A minibinder against an archaeal aminoglycoside phosphotransferase domain-containing protein

The surface covered by the binder was a largely helical face of an aminoglycoside phosphotransferase domain-containing protein from Archaea. Nonpolar side chains lay along a short helix and strand, beside a loop with exposed backbone groups, while neighbouring helices presented aromatic rings and charges. A 93-residue minibinder met this face mainly through its first and fourth helices.

Target sequence: MLNDNRETILEAQRIMARLRLQIRKVRPKLVLTHGDANLANFMKDKQDRLYLTDWGDAGLGPAERDLFHFSGNQLGTFLKHYTRIRKDVEVSTPTFAFYYYRWALQEISDYSTRTFYLNRTVAEKRHSWEELKRWVPVINHTIPCLRT

Starting binder sequence: DWKAYQERMLEKKMRRLLRRAARRSGASEEDLEEALRIASRIISILFGGKAGEAIEMAREVIRALGDRDKPLRRVFDILLRKLRVARDIFYGQ

Co-folded model of the target and the binder:
């Protein structure tokens, strides 16, 4: 999988590096971010109290650091609700794209390490390999604004 | 698809937690694989639209594990709490 898509991965890294420089020039507003705010890190107890867990990556950053998890066919709906609540935040396409690429490359790196480096059981290596095969195409499904 | 993405993230989180718990309890590879299958099935049932059924299955697993494997039971309790969020987002108000 990685060998078959090496050029795509390298291009994604180049794009991310360019976007990082662009973000530095713009100096986006920094807010507290969770850093891994996907649905899997939310919990509800029996009293219907909502908790956000797993704050190990928390830090200051642009809001897009937490928003890219909502990429896909629901992004428009999510952004409508988000900006209604956070009227002081304007979502930036380059910043959103940067965190999307960073996330996809991080997942590829993690599953590659698990598959080839950590000497895990056959079952765990196979699962990590299957997830790696699923994640490489995510880089090819670019954010539409980046292709234009 | 955002729904499909959230399902994959939940499955990834639960697999990581189950592997860690199995190491703590000394569970066999067969027990870990069974726990992984059960968690994946529960997640799939919820994301297939049967949230009540998925939540009840998680409760049944928690009861069946009881005191036999407390680390694994704790992970399924965490799964139950995460299923409540997914239920409310995808099938609730």
């Amino acid at each position: 999988m990685l060998n078959d898509n090496r050029e795509t991965i390298l291009e994604a890294q180049r794009i991310m590096a360019r976007l990082r420089l662009q973000i530095r020039k713009v100096r986006p507003k920094l807010v507290l971010t969770h850093g891994d705010a996907n649905l899997a890190n939310f919990m509800k107890d029996k009293q219907d109290r909502l908790y956000l867990t797993d704050w190990g990556d928390a830090g200051l950053g642009p809001a897009e650091r937490d928003l890219f998890h909502f990429s896909g066919n629901q992004l428009g709906t999510f952004l409508k609700h988000y900006t209604r609540i956070r009227k002081d935040v304007e979502v930036s396409t380059p910043t959103f794209a940067f965190y999307y690429y960073r996330w996809a490359l991080q997942e590829i790196s993690d599953y590659s390490t698990r598959t080839f480096y950590l000497n895990r059981t056959v079952a765990e290596k196979r699962h990590s390999w299957e997830e790696l095969k699923r994640w490489v195409p995510v880089i090819n499904h670019t954010i539409p604004c980046l292709r234009t | 698809d955002w729904k499909a993405y959230q399902e994959r993230m939940l499955e990834k989180k639960m697999r990581r937690l189950l592997r860690r718990a199995a190491r703590r309890s000394g569970a066999s590879e067969e027990d870990l694989e069974e726990a992984l299958r059960i968690a994946s099935r529960i997640i799939s049932i919820l994301f297939g639209g049967k949230a009540g059924e998925a939540i009840e299955m998680a409760r049944e697993v928690i009861r069946a594990l009881g005191d036999r494997d407390k680390p694994l039971r704790r992970v399924f309790d965490i799964l139950l709490r995460k299923l409540r969020v997914a239920r409310d987002i995808f099938y609730g108000q």

All structures and binding outcomes described here came from computation, and none was measured. Each candidate was made from the running best, initially the starting binder, and compared with it. Substituted residues always belong to the binder, and their contact partners to the target.

1. The first candidate carried Arg8Tyr + Lys82Arg. In the first helix, Arg8 had formed a salt bridge with the target's Glu131, close to the like charge of Arg134. In the fourth, Lys82 had hydrogen-bonded to the backbone of Ala40 and rested against Ala40 and Met43. The candidate scored below the starting binder and was dropped. Its position on the target was uncertain, so new contacts could not be assigned. Loss of the salt bridge or a poor fit of arginine's broad tip might have been responsible.

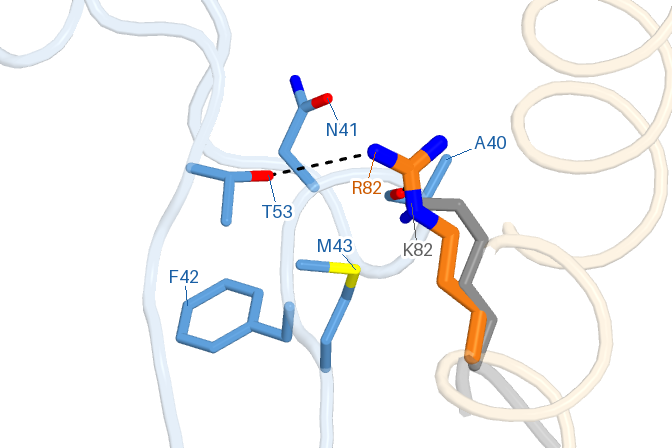
Lys82Arg beside target Ala40, Phe42 and Met43, with the old side chain gray, the new one orange and the target's residues blue. In every panel, a dashed line is a polar contact in that particular model; the text counts only contacts that most of the models share.

2. Leu10Met + Glu29Asp + Val85Gly altered three helices. Leu10 had lain against Ala40, Glu29 in the second helix had grazed Thr121, and Val85 had covered the strand residues Phe42, Met43 and Lys44. Predicted affinity was far lower, and the set was discarded. No reliable binding arrangement emerged. Glycine was a natural suspect, since it removes a nonpolar side chain and tends to destabilize helices, but it was not tested alone.

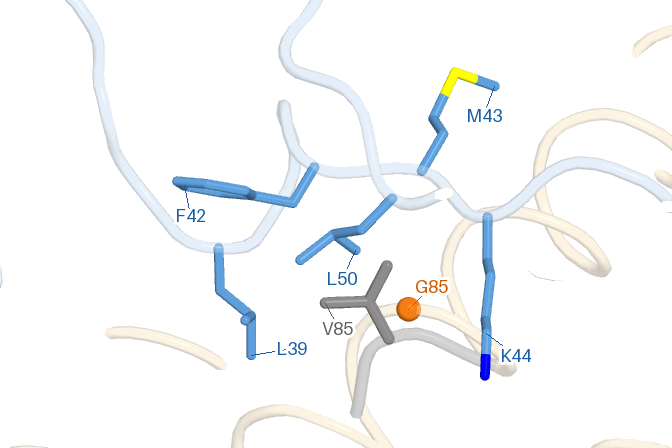
Val85Gly opposite target Phe42, Met43 and Lys44.

3. Asp1Arg reversed the side-chain charge at the binder's amino terminus, where the aspartate had only brushed Asn73. The candidate ranked level with the running best and was not kept. Arginine made an equally marginal contact with His141; elsewhere, binder Trp2 gained packing against Ser71, and binder Asp88 lost its packing against Lys44. The terminus was probably too peripheral for its charge to matter.

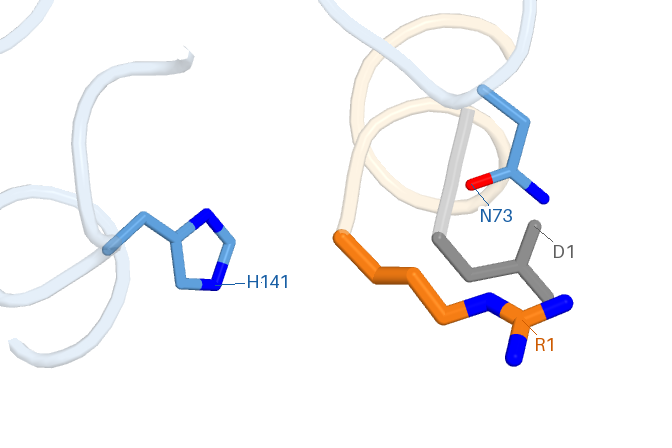
Asp1Arg near target Asn73 and His141.

4. Arg15Phe + Lys82Ser + Phe90Met came next. Arg15, in the first helix, had leaned on His127 and hydrogen-bonded to it, Lys82 had reached the Ala40 backbone, and Phe90, in the fourth helix, had touched Leu39. The modelled interface deteriorated sharply, and none of the three was retained. The binder could not be placed with confidence. A phenyl ring cannot replace arginine's hydrogen bond, and serine may have been too short to replace lysine's, though the individual costs were unknown.

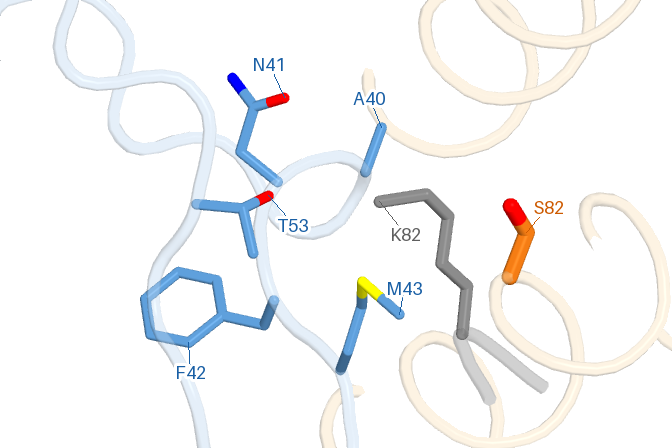
Lys82Ser superimposed on the earlier complex, near target Ala40, Phe42 and Met43.

5. In Tyr5Ser + Arg8Asn + Phe90Arg, the outgoing tyrosine of the first helix had hydrogen-bonded to His69 and nestled against His69, Trp103 and Trp135. Arg8 had paired with Glu131, and Phe90 with Leu39. By the model this candidate was less likely to bind, and it was set aside. Its contacts were unresolved. Plausible costs included lost packing among the target's rings, a missing salt bridge and a charge placed beside a leucine.

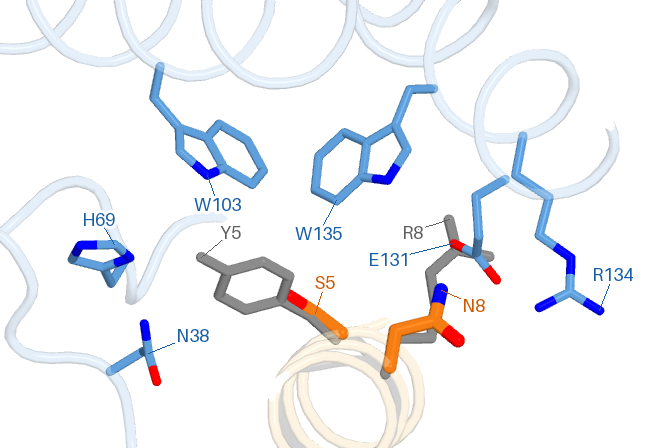
Tyr5Ser + Arg8Asn superimposed on the earlier complex, among target His69, Trp103, Glu131 and Trp135.

6. Leu10Met was then tried alone, at the first-helix position facing Ala40. Predicted affinity was essentially unchanged, and leucine stayed. Methionine made the same contact, while binder Arg16 acquired a salt bridge with Asp54. Either nonpolar side chain appeared adequate, which suggested that the deterioration in candidate 2 had involved its other substitutions.

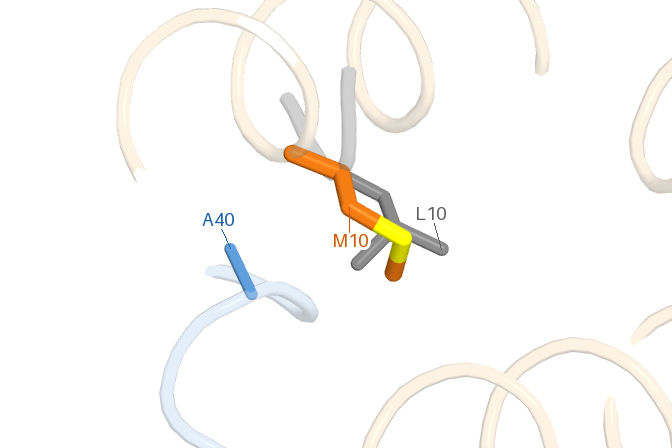
Leu10Met next to target Ala40.

7. Glu29Pro + Phe47Gln + Lys82Arg changed two residues of the second helix along with the lysine bonded to Ala40. Glu29 had scarcely reached Thr121, and Phe47 had made no consistent contact. The candidate ranked lower and went no further. The prediction settled on no dependable placement. Lys82Arg had now appeared in two lower-ranked candidates, but a proline within a helix and the loss of a nonpolar ring could also have disturbed the binder's own fold.

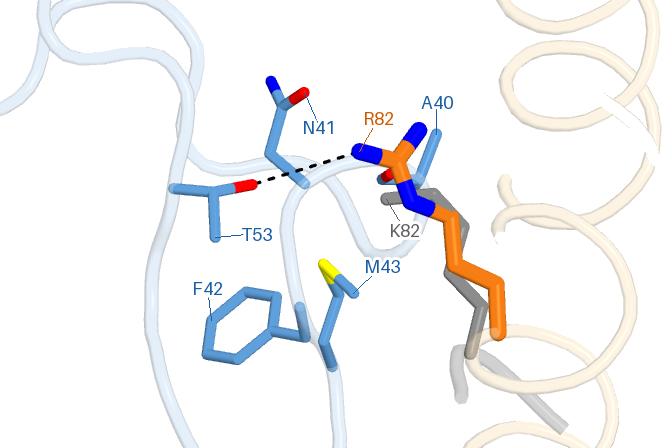
Lys82Arg near target Ala40, Asn41 and Met43.

8. Met9Ser + Arg15Ile lay wholly within the first helix, where Met9 had fitted against Asn38 and Trp135, and Arg15 had bonded to His127. The pair scored far below the running best and was rejected. No trustworthy complex was available to inspect. Serine offers little surface to a tryptophan ring and isoleucine has no side-chain hydrogen-bond donor, so either could have contributed.

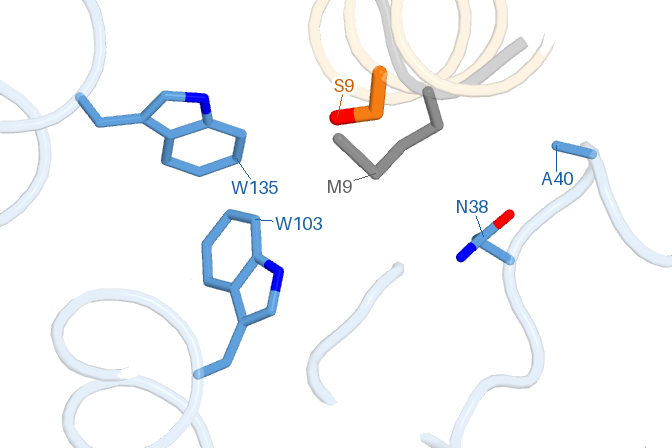
Met9Ser superimposed on the earlier complex, near target Asn38, Trp103 and Trp135.

9. Lys12Tyr + Arg15Gln removed two positive charges from the same helix. Lys12 had packed against Glu107 and Tyr111 and formed a salt bridge with the glutamate; Arg15 had engaged His127. This candidate was much less likely to bind, by the model, and was not carried forward. Its orientation remained doubtful. Neutralizing a lysine that faced acidic residues may have been costly. Every replacement of Arg15 had also accompanied a large decline, although always with other substitutions.

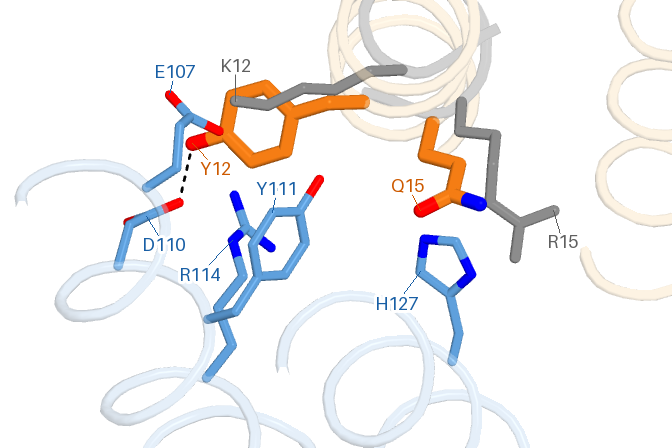
Lys12Tyr + Arg15Gln facing target Glu107, Asp110, Tyr111 and His127.

10. Arg19Tyr replaced a first-helix arginine that had sat near the like charges of Arg114 and Arg120. The candidate scored about the same as the running best, which stayed in place. Tyrosine packed against Glu124 and hydrogen-bonded to it, and binder Arg15 gained a salt bridge with that glutamate. These apparently favorable contacts did not explain the absence of a gain.

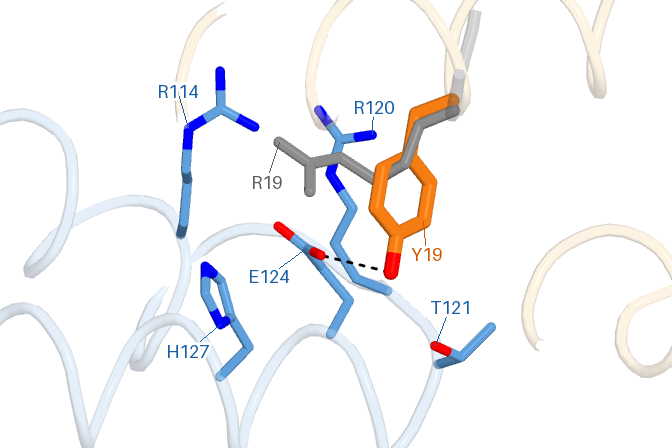
Arg19Tyr among target Arg114, Arg120 and Glu124.

11. Leu32Ile exchanged one isomer for another in the second helix, where leucine had made glancing contact with Glu124. The ranking hardly moved, and the substitution was left behind. Isoleucine had no persistent partner on the target, consistent with a position that contributed little to recognition.

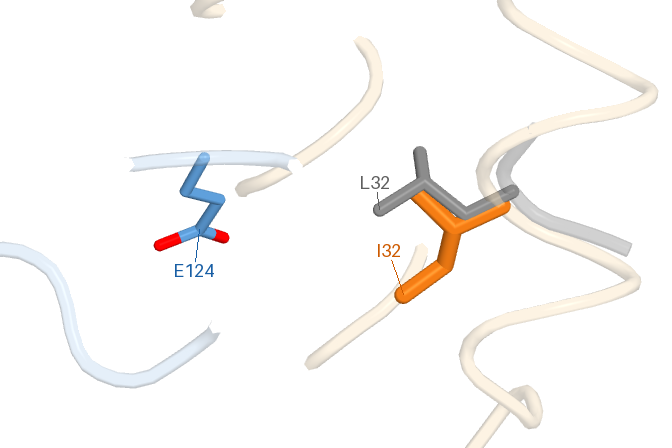
Leu32Ile near target Glu124.

12. Lys13Leu + Arg19Leu introduced two leucines into the first helix. Lys13 had made a hydrogen bond with Asn41 and a salt bridge with Asp54, while Arg19 had faced Arg114 and Arg120. Predicted affinity fell steeply, and both were abandoned. The model gave no convincing arrangement of the two proteins. Since position 19 had tolerated losing its charge, suspicion fell on the loss of polar contacts at position 13, though leucine need not behave like tyrosine.

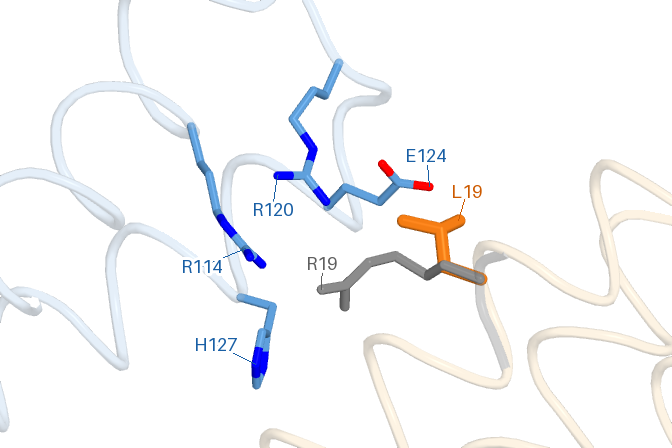
Arg19Leu superimposed on the earlier complex, near target Arg114, Arg120 and Glu124.

13. Met9Ser + Glu29Lys + Phe90Leu replaced the methionine against Asn38 and Trp135, the glutamate just within reach of Thr121, and the phenylalanine against Leu39. The candidate ranked below the running best, so the starting sequence remained in use. New contacts could not be established. Met9Ser was shared with candidate 8, hinting that position 9 needed nonpolar bulk without proving it.

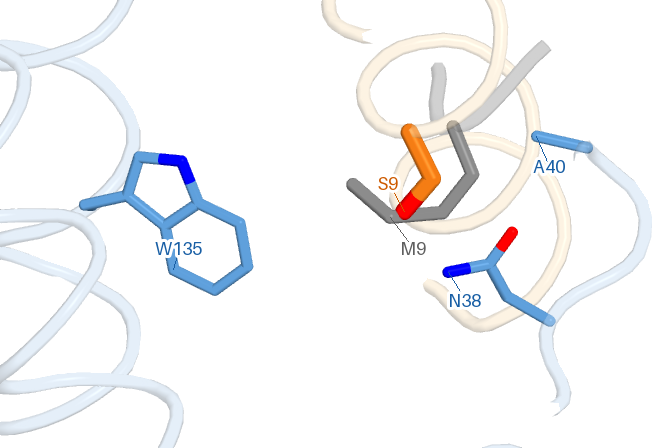
Met9Ser beside target Asn38, Ala40 and Trp135.

14. Tyr5Pro + Gln6Asn + Arg37Ala followed. Tyr5 had engaged His69, Trp103 and Trp135; Gln6 had touched Leu39 and hydrogen-bonded to the backbones of Leu39 and His69; Arg37, in the second helix, had no regular partner. The modelled interface improved, and this candidate became the running best. The binder shifted on the target, with Pro5 settling against Phe68, His69, Ser71, Tyr100 and Trp103. Asn6 kept the hydrogen bonds and added packing and a backbone-to-backbone bond with His69, while Ala37 stayed clear of the target. Binder Trp2 left Phe70 for Ser71 and Gly72 and hydrogen-bonded to Tyr100. Binder Lys13 lost its bonds to Asn41 and Asp54, so these were dispensable in the new arrangement. Proline is often tolerated at the start of a helix, and the compact pair may have allowed a closer approach, but no substitution could be credited individually.

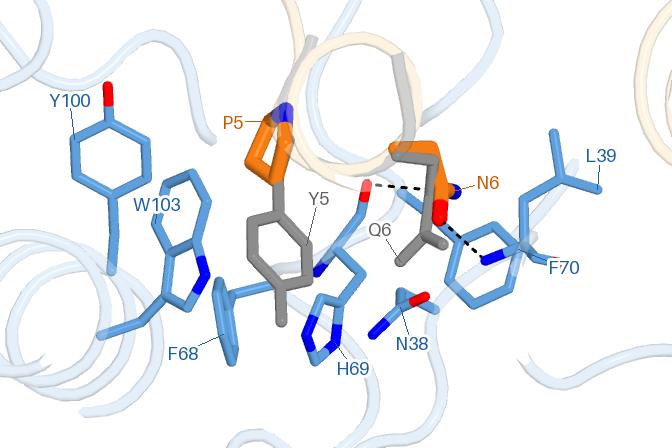
Tyr5Pro + Gln6Asn with the two binders superimposed, near target Leu39, Phe68, His69, Tyr100 and Trp103.

15. Phe90Leu was examined alone, at a position whose ring now touched Leu39, Phe70 and Gln74. Predicted affinity was higher, and the substitution joined the running best. Leucine kept the contacts with Leu39 and Gln74. Elsewhere, binder Arg15 regained its packing and hydrogen bond with His127, binder Ala86 lost touch with Leu39, and binder Glu11 came near the like charge of Glu131. The smaller side chain may have let the helices seat better. Its presence in candidate 13 showed why a group's outcome cannot be assigned to each member.

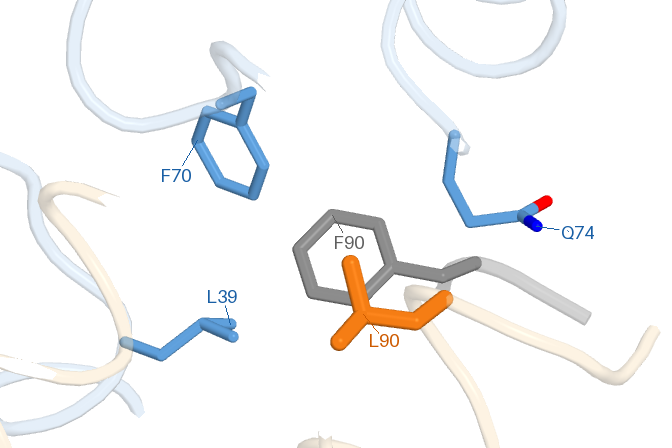
Phe90Leu beside target Leu39, Phe70 and Gln74.

16. Trp2Gln altered the amino-terminal loop, where tryptophan had rested on Ser71, Gly72 and His141 and hydrogen-bonded to Tyr100. The candidate scored below the running best, and tryptophan was retained. Glutamine touched His141 and Pro144 but lost the other contacts, and the salt bridge to Glu131 passed from binder Arg8 to binder Arg15. The indole's combination of a broad face and a hydrogen-bond donor probably suited this site better than a small, flexible amide.

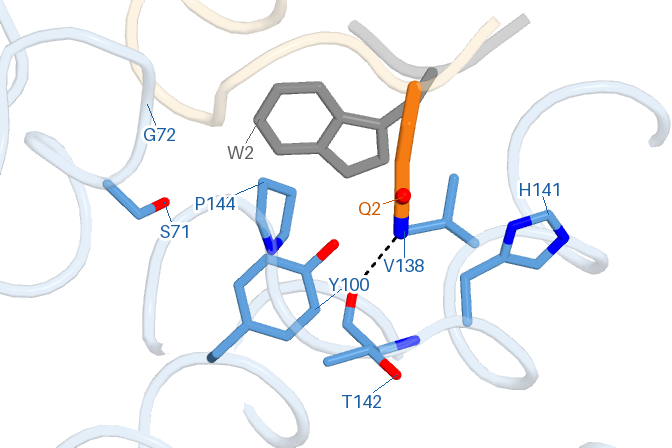
Trp2Gln near target Ser71, Gly72, Tyr100, His141 and Pro144.

17. Lys82His + Val85Ile modified the fourth helix. Lys82 had been lying on Ala40 and bonding to the backbones of Ala40 and Phe42, with Val85 over Phe42, Met43 and Lys44. The candidate ranked higher, and both substitutions were adopted. His82 stayed against Ala40 and bonded to the backbones of Leu39 and Phe42, while binder Lys13 took up the Ala40 backbone. Ile85 kept valine's contacts and also reached Leu50. Fuller nonpolar packing and better-placed hydrogen bonds were both plausible reasons, and they were not separated.

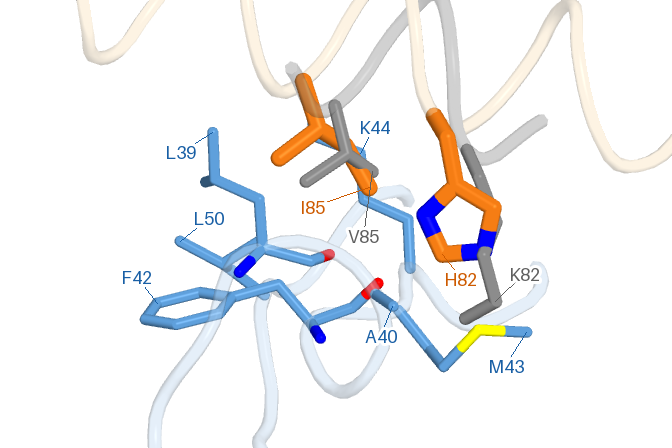
Lys82His + Val85Ile against target Leu39, Ala40, Phe42, Met43, Lys44 and Leu50.

Candidate 17 was the best overall, carrying Tyr5Pro + Gln6Asn + Arg37Ala + Lys82His + Val85Ile + Phe90Leu. It ranked far above the starting binder, and its interface was predicted with confidence.

Final binder sequence: DWKAPNERMLEKKMRRLLRRAARRSGASEEDLEEALAIASRIISILFGGKAGEAIEMAREVIRALGDRDKPLRRVFDILLRHLRIARDILYGQ

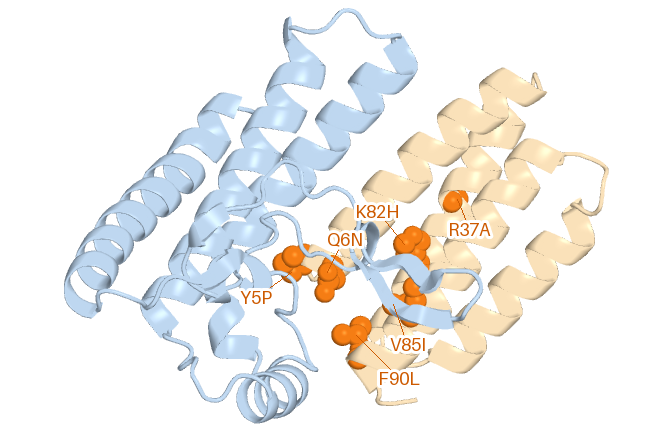
The whole final complex, with the target pale blue, the binder pale orange and the side chains that differ from the start as orange spheres.

For this target, the predictions favored a close fit around its Leu39 and the loop containing its His69. At the binder's amino end, that meant tryptophan at position 2 to reach Tyr100 and, as a pair, compact proline at 5 among the aromatic rings and asparagine at 6 bonding to the backbone. Nonpolar side chains at 9 and 10 covered Trp103 and Ala40. In the fourth helix, the preferred design placed a hydrogen-bonding histidine at 82 and aliphatic residues at 85, 89 and 90 over the patch formed by Leu39, Phe42 and their neighbours. Complementary charges completed the modelled interface: binder Arg8 with Glu131, binder Lys12 with Glu107 and Asp110, and binder Asp88 with Lys44.

The clearest choices to avoid, by the predictions, were glutamine at binder position 2 and, in the shifted arrangement, phenylalanine in place of leucine at 90. Combined substitutions gave less certain warnings against serine at 9, glycine at 85, arginine or serine at 82, and removal of the positive charges at 8, 12, 13 and 15, although Arg15 had no steady contact in the final model. The single substitutions tried at positions 1, 10, 19 and 32 made little predicted difference.